Engineer: The target is an outer membrane efflux protein from Rhodopirellula: MVLLAMTFAFTANSDEPTEEKSALSFNTSDIGKELLDTLADSYELRFQEYRSGRSGPARLLEINRELYEQQRESVAADQRLIVAEQFLARAKEINAIAEIHLKHGTGTRMDLLDTRASQLRATIELENVAAL

The starting nanobody, numbered sequentially along its chain, is: QVQLQESGGGLVQAGGSLRLSCAASGSTDSIRNMGWYRQAPGKQRELVAHSFRDASPFYADSVKGRFTISRDNAKNTVYLQMNSLKPEDTAVYYCNADTLDDSLEFDDYWGQGTQVTVSS

Computed backbone of the complex, before any changes:
């Protein structure tokens, strides 16, 4: 799926030998596939608005979590670590942009705390998945 | 206190390249992020590129694909490789470093700037 490749291709574009490893296989209904695509499209559009400073992070954080949860339920066990890594990578990016926004006066300390908390939760989630 | 020193500016023809460097000294263990801003005459200072500890760099849309930020943490130095330069890139380029403490307070440090002039 383009979203999945875009998310990991964005990360993998700086390196590469794992591009094929990062491609996810989803086993879910036709409605489940449509939900994944819709969440991915929503994430990308909202990320661009957030990155530009036109919106705060609140809805983007919700969409990131929803996308992660749907992906986690839809992949085989051997791909759950990759999905959790993607979740954390997106949370890190959202938090990094919140730092820029706070520095420039276009975001709030509350936004920074919310994105930091989301990053920490994603870190804990990855650790839990890795321990399985 | 952090001191920042830029170098590498100059005059270049459109389509050319320059590499800016910024070395940090002083209390450098407290530095979290480093980046580059620029200010053209009569305009507000704008973010060009920002390096983060834990995330991929950020680039302004106007320079994405042409500029690359990199960081050497052992030397406390950040670089800006500027390719395919345009006259619109003419500005004073400022190095910036910030600290983010446990209370999420920022302190900013700025260099004195280095002039980049791109002739057509």
């Amino acid at each position: 799926m383009v979203l999945l490749a875009m998310t990991f291709a964005f990360t993998a574009n700086s390196d590469e030998p794992t591009e094929e490893k990062s491609a996810l296989s989803f086993n879910t209904s036709d409605i489940g596939k449509e939900l994944l695509d819709t969440l991915a499209d929503s994430y990308e559009l909202r990320f661009q608005e957030y990155r530009s400073g036109r919106s705060g992070p609140a809805r983007l954080l919700e969409i990131n979590r929803e996308l992660y949860e749907q992906q986690r339920e839809s992949v085989a066990a051997d791909q759950r670590l990759i999905v959790a890594e993607q979740f954390l990578a997106r949370a890190k990016e959202i938090n990094a942009i919140a730092e820029i926004h706070l520095k420039h006066g276009t975001g709030t300390r509350m936004d920074l705390l919310d994105t930091r908390a989301s990053q920490l939760r994603a870190t804990i989630e990855l650790e839990n998945v890795a321990a399985l | 206190q952090v001191q920042l020193q830029e170098s590498g500016g100059g005059l270049v023809q459109a389509g050319g390249s320059l590499r800016l460097s910024c070395a940090a000294s002083g209390s450098t263990d407290s530095i979290r992020n480093m980046g580059w801003y620029r200010q053209a005459p009569g305009k507000q200072r704008e973010l060009v590129a920002h390096s983060f500890r834990d995330a991929s760099p950020f680039y302004a849309d106007s320079v994405k694909g042409r500029f690359t930020i990199s960081r050497d943490n052992a030397k406390n130095t950040v670089y800006l490789q500027m390719n395919s330069l345009k006259p619109e890139d003419t500005a004073v380029y400022y190095c910036n470093a910030d600290t983010l403490d446990d209370s999420l307070e920022f302190d900013d440090y700025w260099g004195q700037g280095t002039q980049v002039t791109v002739s057509s």

How does it sit?

Analyst: Against a helical surface. The binder's CDR2 and framework cover target Ala96, Ile100 and His104, CDR1 meets Glu99, and CDR3 reaches Lys103, Arg109, Leu112 and Leu113. All structures and outcomes here are computed, and would need experiments to confirm them.

Engineer: Binder Asp54, in CDR2, grazes target Lys92 and Gln119. Any binding penalty from Asp54→Glu?

Analyst: None is predicted, and no bonus either, so the starting design remains the current lead. The longer side chain rests against Lys92 and hydrogen-bonds to Gln119, apparently to little effect.

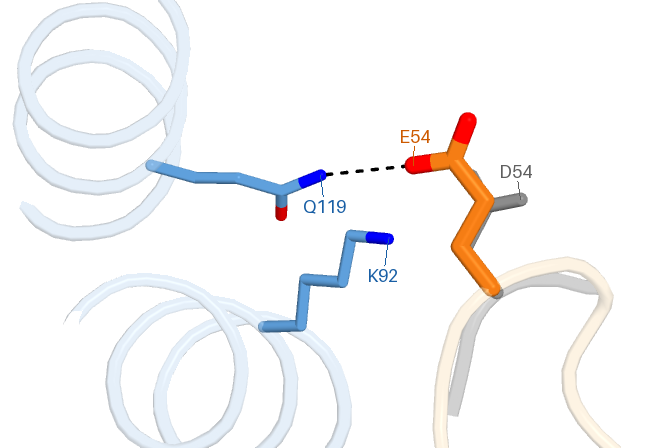
Asp54→Glu, with the old side chain gray, the new one orange, and target Lys92 and Gln119 blue. Throughout, dashed lines are the polar contacts of just the one model drawn; some don't hold up in repeat predictions, and the text doesn't count them.

Engineer: Binder Phe58, also in CDR2, lies against target Arg51 and Ile100. I'm curious whether Phe58→Thr holds the target more firmly.

Analyst: No, far less firmly in the prediction. Threonine makes no steady contact, and binder Leu47 loses target Ile100 and His104. A small polar residue probably cannot cover this patch.

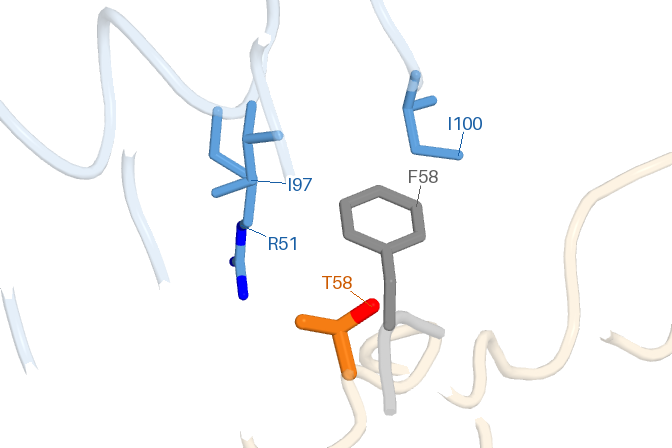
Phe58→Thr beside target Arg51, Ile97 and Ile100.

Engineer: In CDR2, His50 touches target Ile100 and hydrogen-bonds to Lys103, while binder Arg53 has no steady partner. CDR3's Ser103 brushes target Arg109. Would you expect His50→Phe/Arg53→Gln/Ser103→Tyr to help engagement?

Analyst: Yes, it is expected to help, and becomes the current lead. Tyr103 makes a backbone hydrogen bond to Arg109, Phe50 only skims Lys103, and Gln53 stays free. Binder Asp108 also settles against Lys103. No single swap can take the credit.

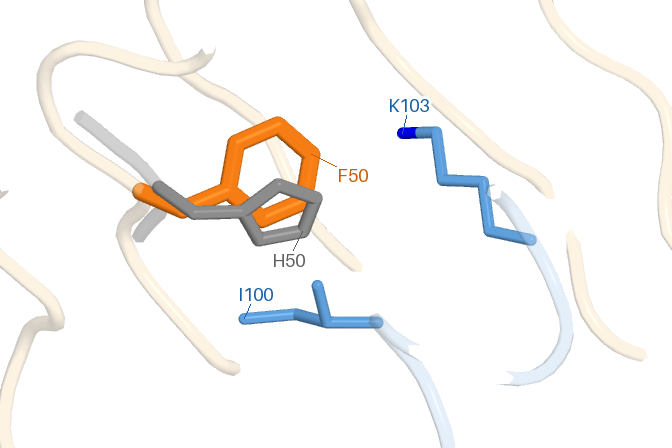
His50→Phe beside target Ile100 and Lys103.

Engineer: In CDR3, Asp98 forms a salt bridge with target Lys103, and Leu100 grazes target Glu99 and Leu112. Any penalty from Asp98→Asn/Leu100→Ile?

Analyst: Yes, a predicted penalty. Asn98 hardly reaches Lys103, and the new isoleucine has no steady contact. Losing the charge pair is a plausible cause, though either swap could contribute.

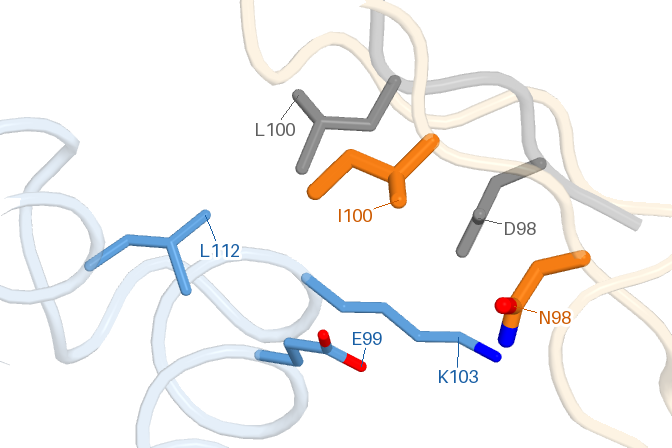
Asp98→Asn/Leu100→Ile beside target Glu99, Lys103 and Leu112.

Engineer: CDR3's Leu104 lies on target Leu112 and Leu113, with a backbone hydrogen bond to Arg109. Binder Asp54 still skims Lys92 and Gln119. Does Asp54→Tyr/Leu104→Val bind more firmly than the current lead?

Analyst: No, less firmly, as modelled. The pose shifts, Tyr54 makes a backbone hydrogen bond to Gln119, and Val104 rests on Arg109. Valine may be too short for the target's leucine pair, but the tyrosine confounds that reading.

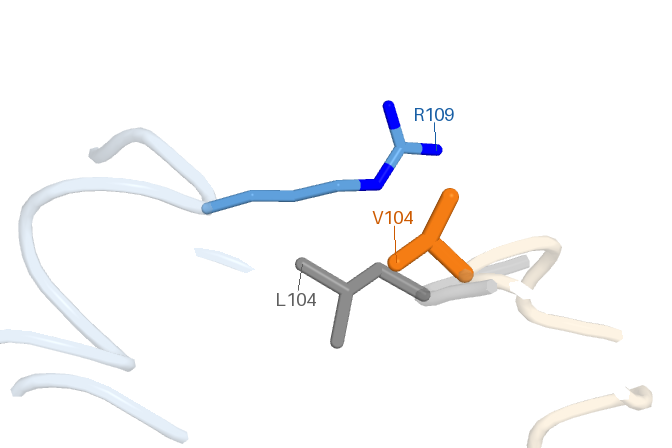
Leu104→Val near target Arg109, with the old binder laid onto the new pose.

Engineer: Binder Phe58 now covers target Arg51, Ile97 and Ile100, and Asp54 sits as before. Would Asp54→Glu/Phe58→Leu help engagement?

Analyst: Yes, it is predicted to help, and both swaps carry forward. Glu54 meets Lys92 and hydrogen-bonds to Gln119. Leu58 keeps Arg51 and Ile97, while binder Phe50 closes onto target Ile100 and Lys103. Unlike threonine, leucine may preserve hydrophobic cover while letting its neighbors settle. Glu54 alone was neutral on the starting design, but could still contribute here.

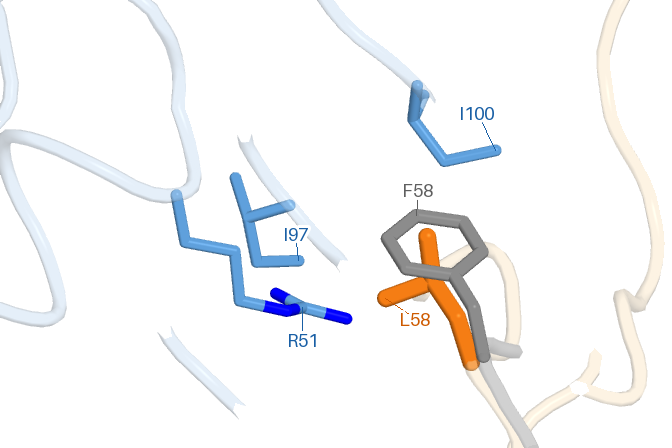
Phe58→Leu beside target Arg51, Ile97 and Ile100.

Engineer: CDR3's Glu105 has no steady partner in the current lead. Any penalty from Glu105→Asp?

Analyst: No computed penalty, and no bonus, so glutamate stays. Aspartate only brushes target Arg109, suggesting that the acid's length matters little here.

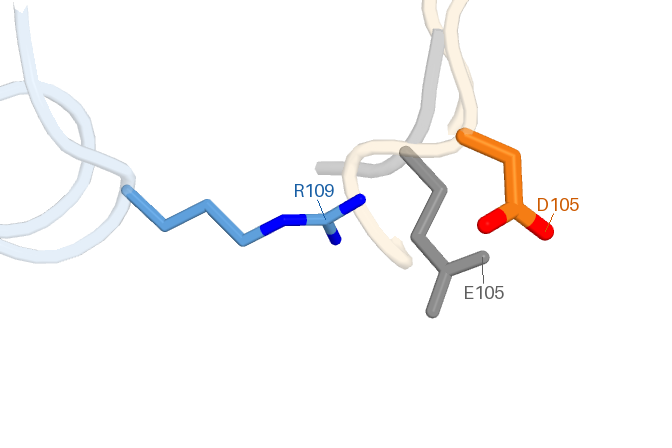
Glu105→Asp near target Arg109.

Engineer: CDR2's Phe52 covers target Ala96 and Ile100, and Glu54 meets Lys92 and Gln119. I'd appreciate your view on whether Phe52→Val/Glu54→Trp tightens the hold.

Analyst: No, the predicted hold is far weaker. No reliable pose emerges, so contacts cannot explain it. Removing a ring from the hydrophobic patch or adding bulk nearby could each be responsible.

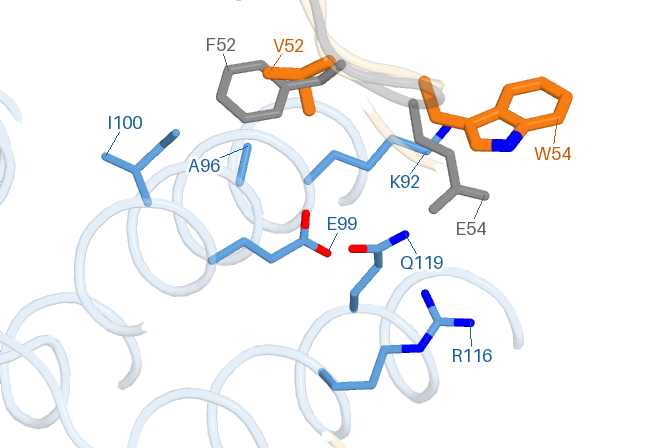
Phe52→Val/Glu54→Trp laid onto the earlier pose, near target Lys92, Ala96, Ile100 and Gln119.

Engineer: CDR2's Pro57 grazes target Asn13, and binder Leu104 sits on Leu112 and Leu113. Should Pro57→Val/Leu104→Asn help?

Analyst: No, it is expected to hinder engagement badly. The pose shifts, Val57 meets target Thr11, and Asn104 leaves the leucines for a backbone hydrogen bond to Arg109. Hydrogen bonds to target Gln119 and Arg51 disappear. A polar amide probably suits the leucines poorly, and losing proline may also loosen CDR2.

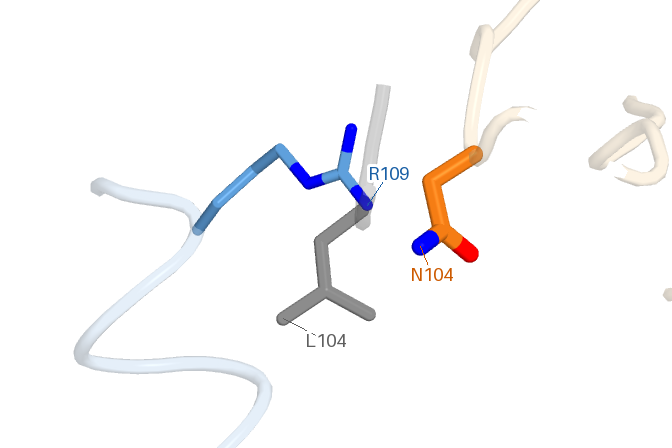
Leu104→Asn near target Arg109, with the old binder laid onto the new pose.

Engineer: In CDR3, Tyr103 has its backbone bond to target Arg109, and Asp108 forms a salt bridge with target Lys103. Any penalty from Tyr103→Lys/Asp108→Gln?

Analyst: None predicted, nor any bonus, so the current lead stands. The new lysine skims Arg109, and Gln108 leans on target Lys103. This particular salt bridge seems dispensable.

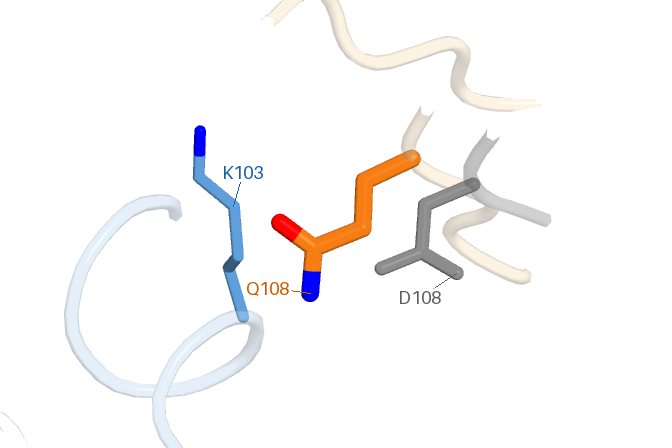
Asp108→Gln beside target Lys103.

Engineer: CDR1's Arg32 pairs with target Glu99 but lies near the similarly charged Arg116, while binder Leu104 covers the leucine pair. Does Arg32→Asp/Leu104→Tyr leave the target more firmly bound?

Analyst: No, about as firmly in the model, and neither swap is kept. Asp32 loses contact, while Tyr104 spans Leu112, Leu113 and Arg116. A loss and a gain may cancel, or both may be minor.

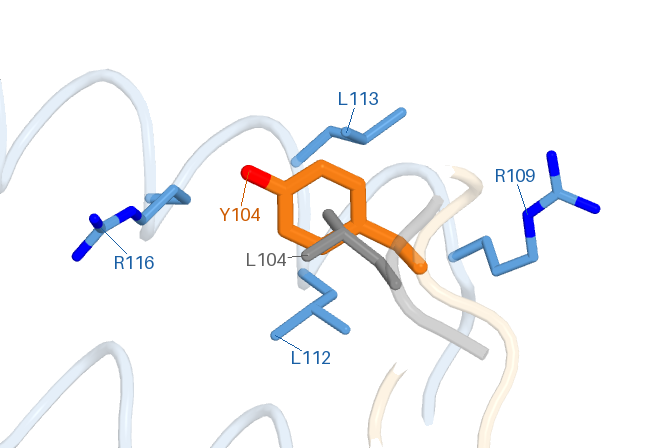
Leu104→Tyr beside target Arg109, Leu112, Leu113 and Arg116.

Engineer: Binder Leu100 still only brushes target Glu99 and Leu112. Would you expect Leu100→Phe to help?

Analyst: Yes, the prediction improves, and this mutant becomes the current lead. Phe100 presses against both residues, so the larger ring probably fills space that leucine leaves open. Binder Phe106 moves from target Glu99 to Lys103, and the gain comes despite Asp108 losing its salt bridge.

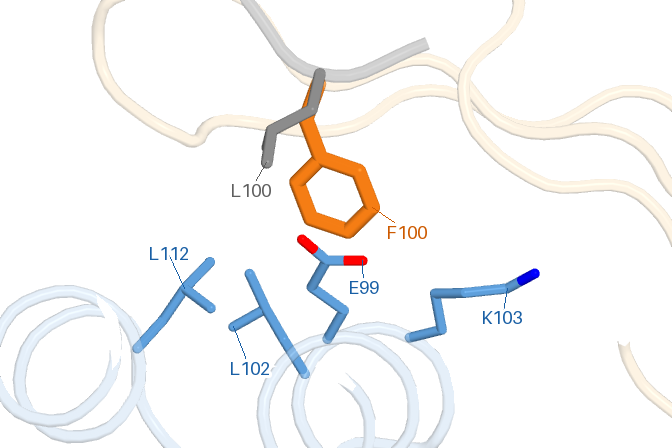
Leu100→Phe among target Glu99, Leu102, Lys103 and Leu112.

Engineer: CDR1's Asn33 hydrogen-bonds to target Glu99. Binder Glu54 now forms a salt bridge with target Arg116, besides meeting Lys92 and Gln119. Any penalty from Asn33→Asp/Glu54→Asp?

Analyst: Yes, a computed penalty. Binder Asp33 and Asp98 both lie near the negative Glu99, and the shorter Asp54 retains only Lys92. Repulsion and lost reach may both count.

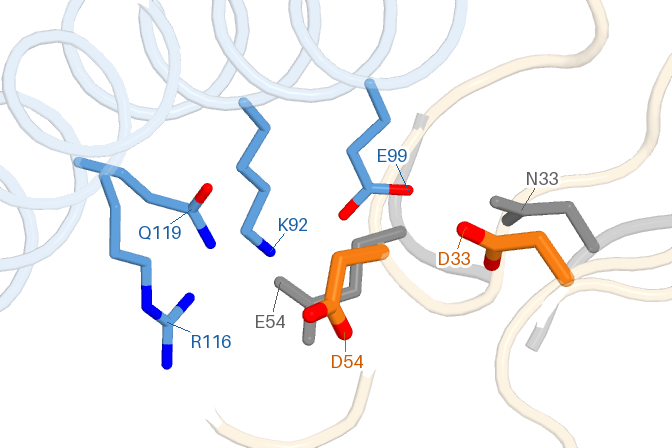
Asn33→Asp/Glu54→Asp beside target Lys92, Glu99, Arg116 and Gln119.

Engineer: Binder Phe50 rests on target Ile100, and binder Phe100 on Glu99 and Leu112. I'm curious whether Phe50→His/Phe100→Leu binds more firmly.

Analyst: No, far less firmly by prediction. His50 still touches Ile100, but Leu100 has no steady contact, and binder Leu47 and Leu58 lose target Ile100 and Ile97, respectively. Asp108's salt bridge returns without rescuing the mutant. That fits a useful ring at binder position 100, though histidine may share the blame.

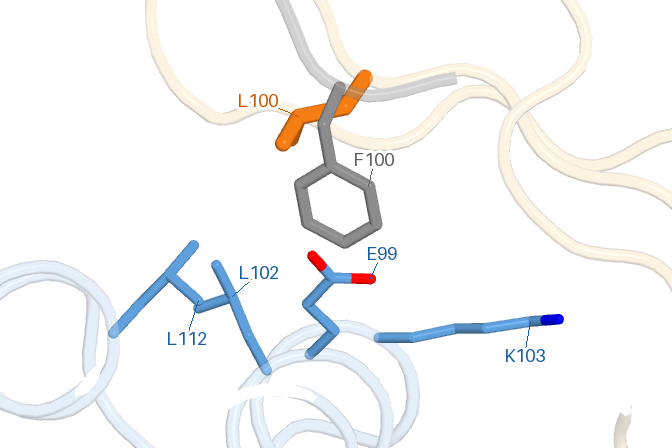
Phe100→Leu among target Glu99, Leu102, Lys103 and Leu112.

Engineer: Binder Phe52 covers Ala96 and Ile100, CDR2's Ala55 nestles against target Lys92 and Glu93, and Asp108 now just grazes Lys103. Would Phe52→Met/Ala55→Asn/Asp108→Tyr help engagement?

Analyst: No, it is predicted to hinder it greatly, with no trustworthy pose to inspect. This is another poor result without Phe52, which suggests the ring matters, though neither mutant isolates it.

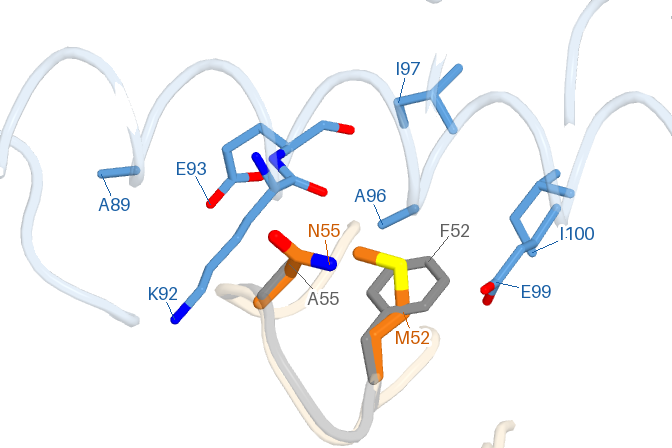
Phe52→Met/Ala55→Asn laid onto the earlier pose, near target Lys92, Glu93, Ala96 and Ile100.

Engineer: Binder Glu54 sits among target Lys92, Arg116 and Gln119. Any penalty from Glu54→Arg?

Analyst: Yes, a large predicted one. Arginine gives up those interactions and puts a positive charge near Arg116, so repulsion likely replaces attraction. Binder Ser56 also loses a hydrogen bond to target Glu93.

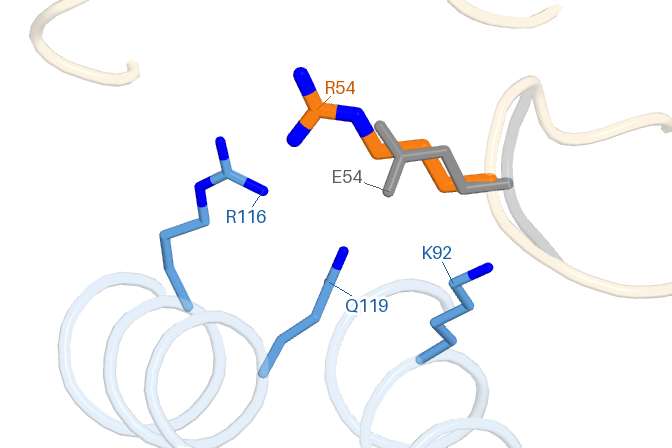
Glu54→Arg beside target Lys92, Arg116 and Gln119.

Engineer: Which design comes out best overall?

Analyst: The one carrying His50→Phe/Arg53→Gln/Asp54→Glu/Phe58→Leu/Leu100→Phe/Ser103→Tyr. It is predicted to be far better than the start, with a confidently modelled interface: QVQLQESGGGLVQAGGSLRLSCAASGSTDSIRNMGWYRQAPGKQRELVAFSFQEASPLYADSVKGRFTISRDNAKNTVYLQMNSLKPEDTAVYYCNADTFDDYLEFDDYWGQGTQVTVSS

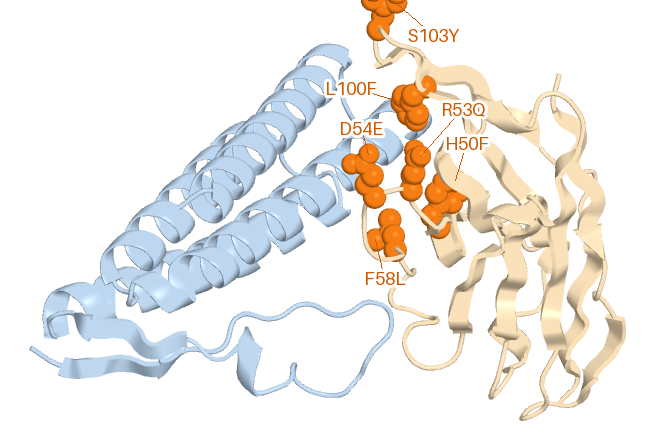
The final complex, with the target pale blue, the binder pale orange, and side chains that differ from the start as orange spheres.

Engineer: What does this target want from a binder?

Analyst: The predictions favor hydrophobic cover over target Ala96, Ile97 and Ile100, supplied by binder Leu47, Phe50, Phe52 and Leu58. In CDR3, they favor phenylalanine at 100, the one gain traced to a single swap, and a large side chain such as leucine or tyrosine at 104 for target Leu112 and Leu113.

Around that core, they favor matched polar partners: binder Glu54 reaching target Arg116 and Gln119, Asp98 pairing with target Lys103, and neutral Asn33 facing target Glu99. Binder positions 105 and 108 appear to tolerate modest changes.

They argue most directly against threonine at binder position 58 and arginine at 54. With less certainty, because the swaps came in combination, they also discourage removing Phe52, neutralizing Asp98, placing an acid at 33, or using valine or asparagine at 104.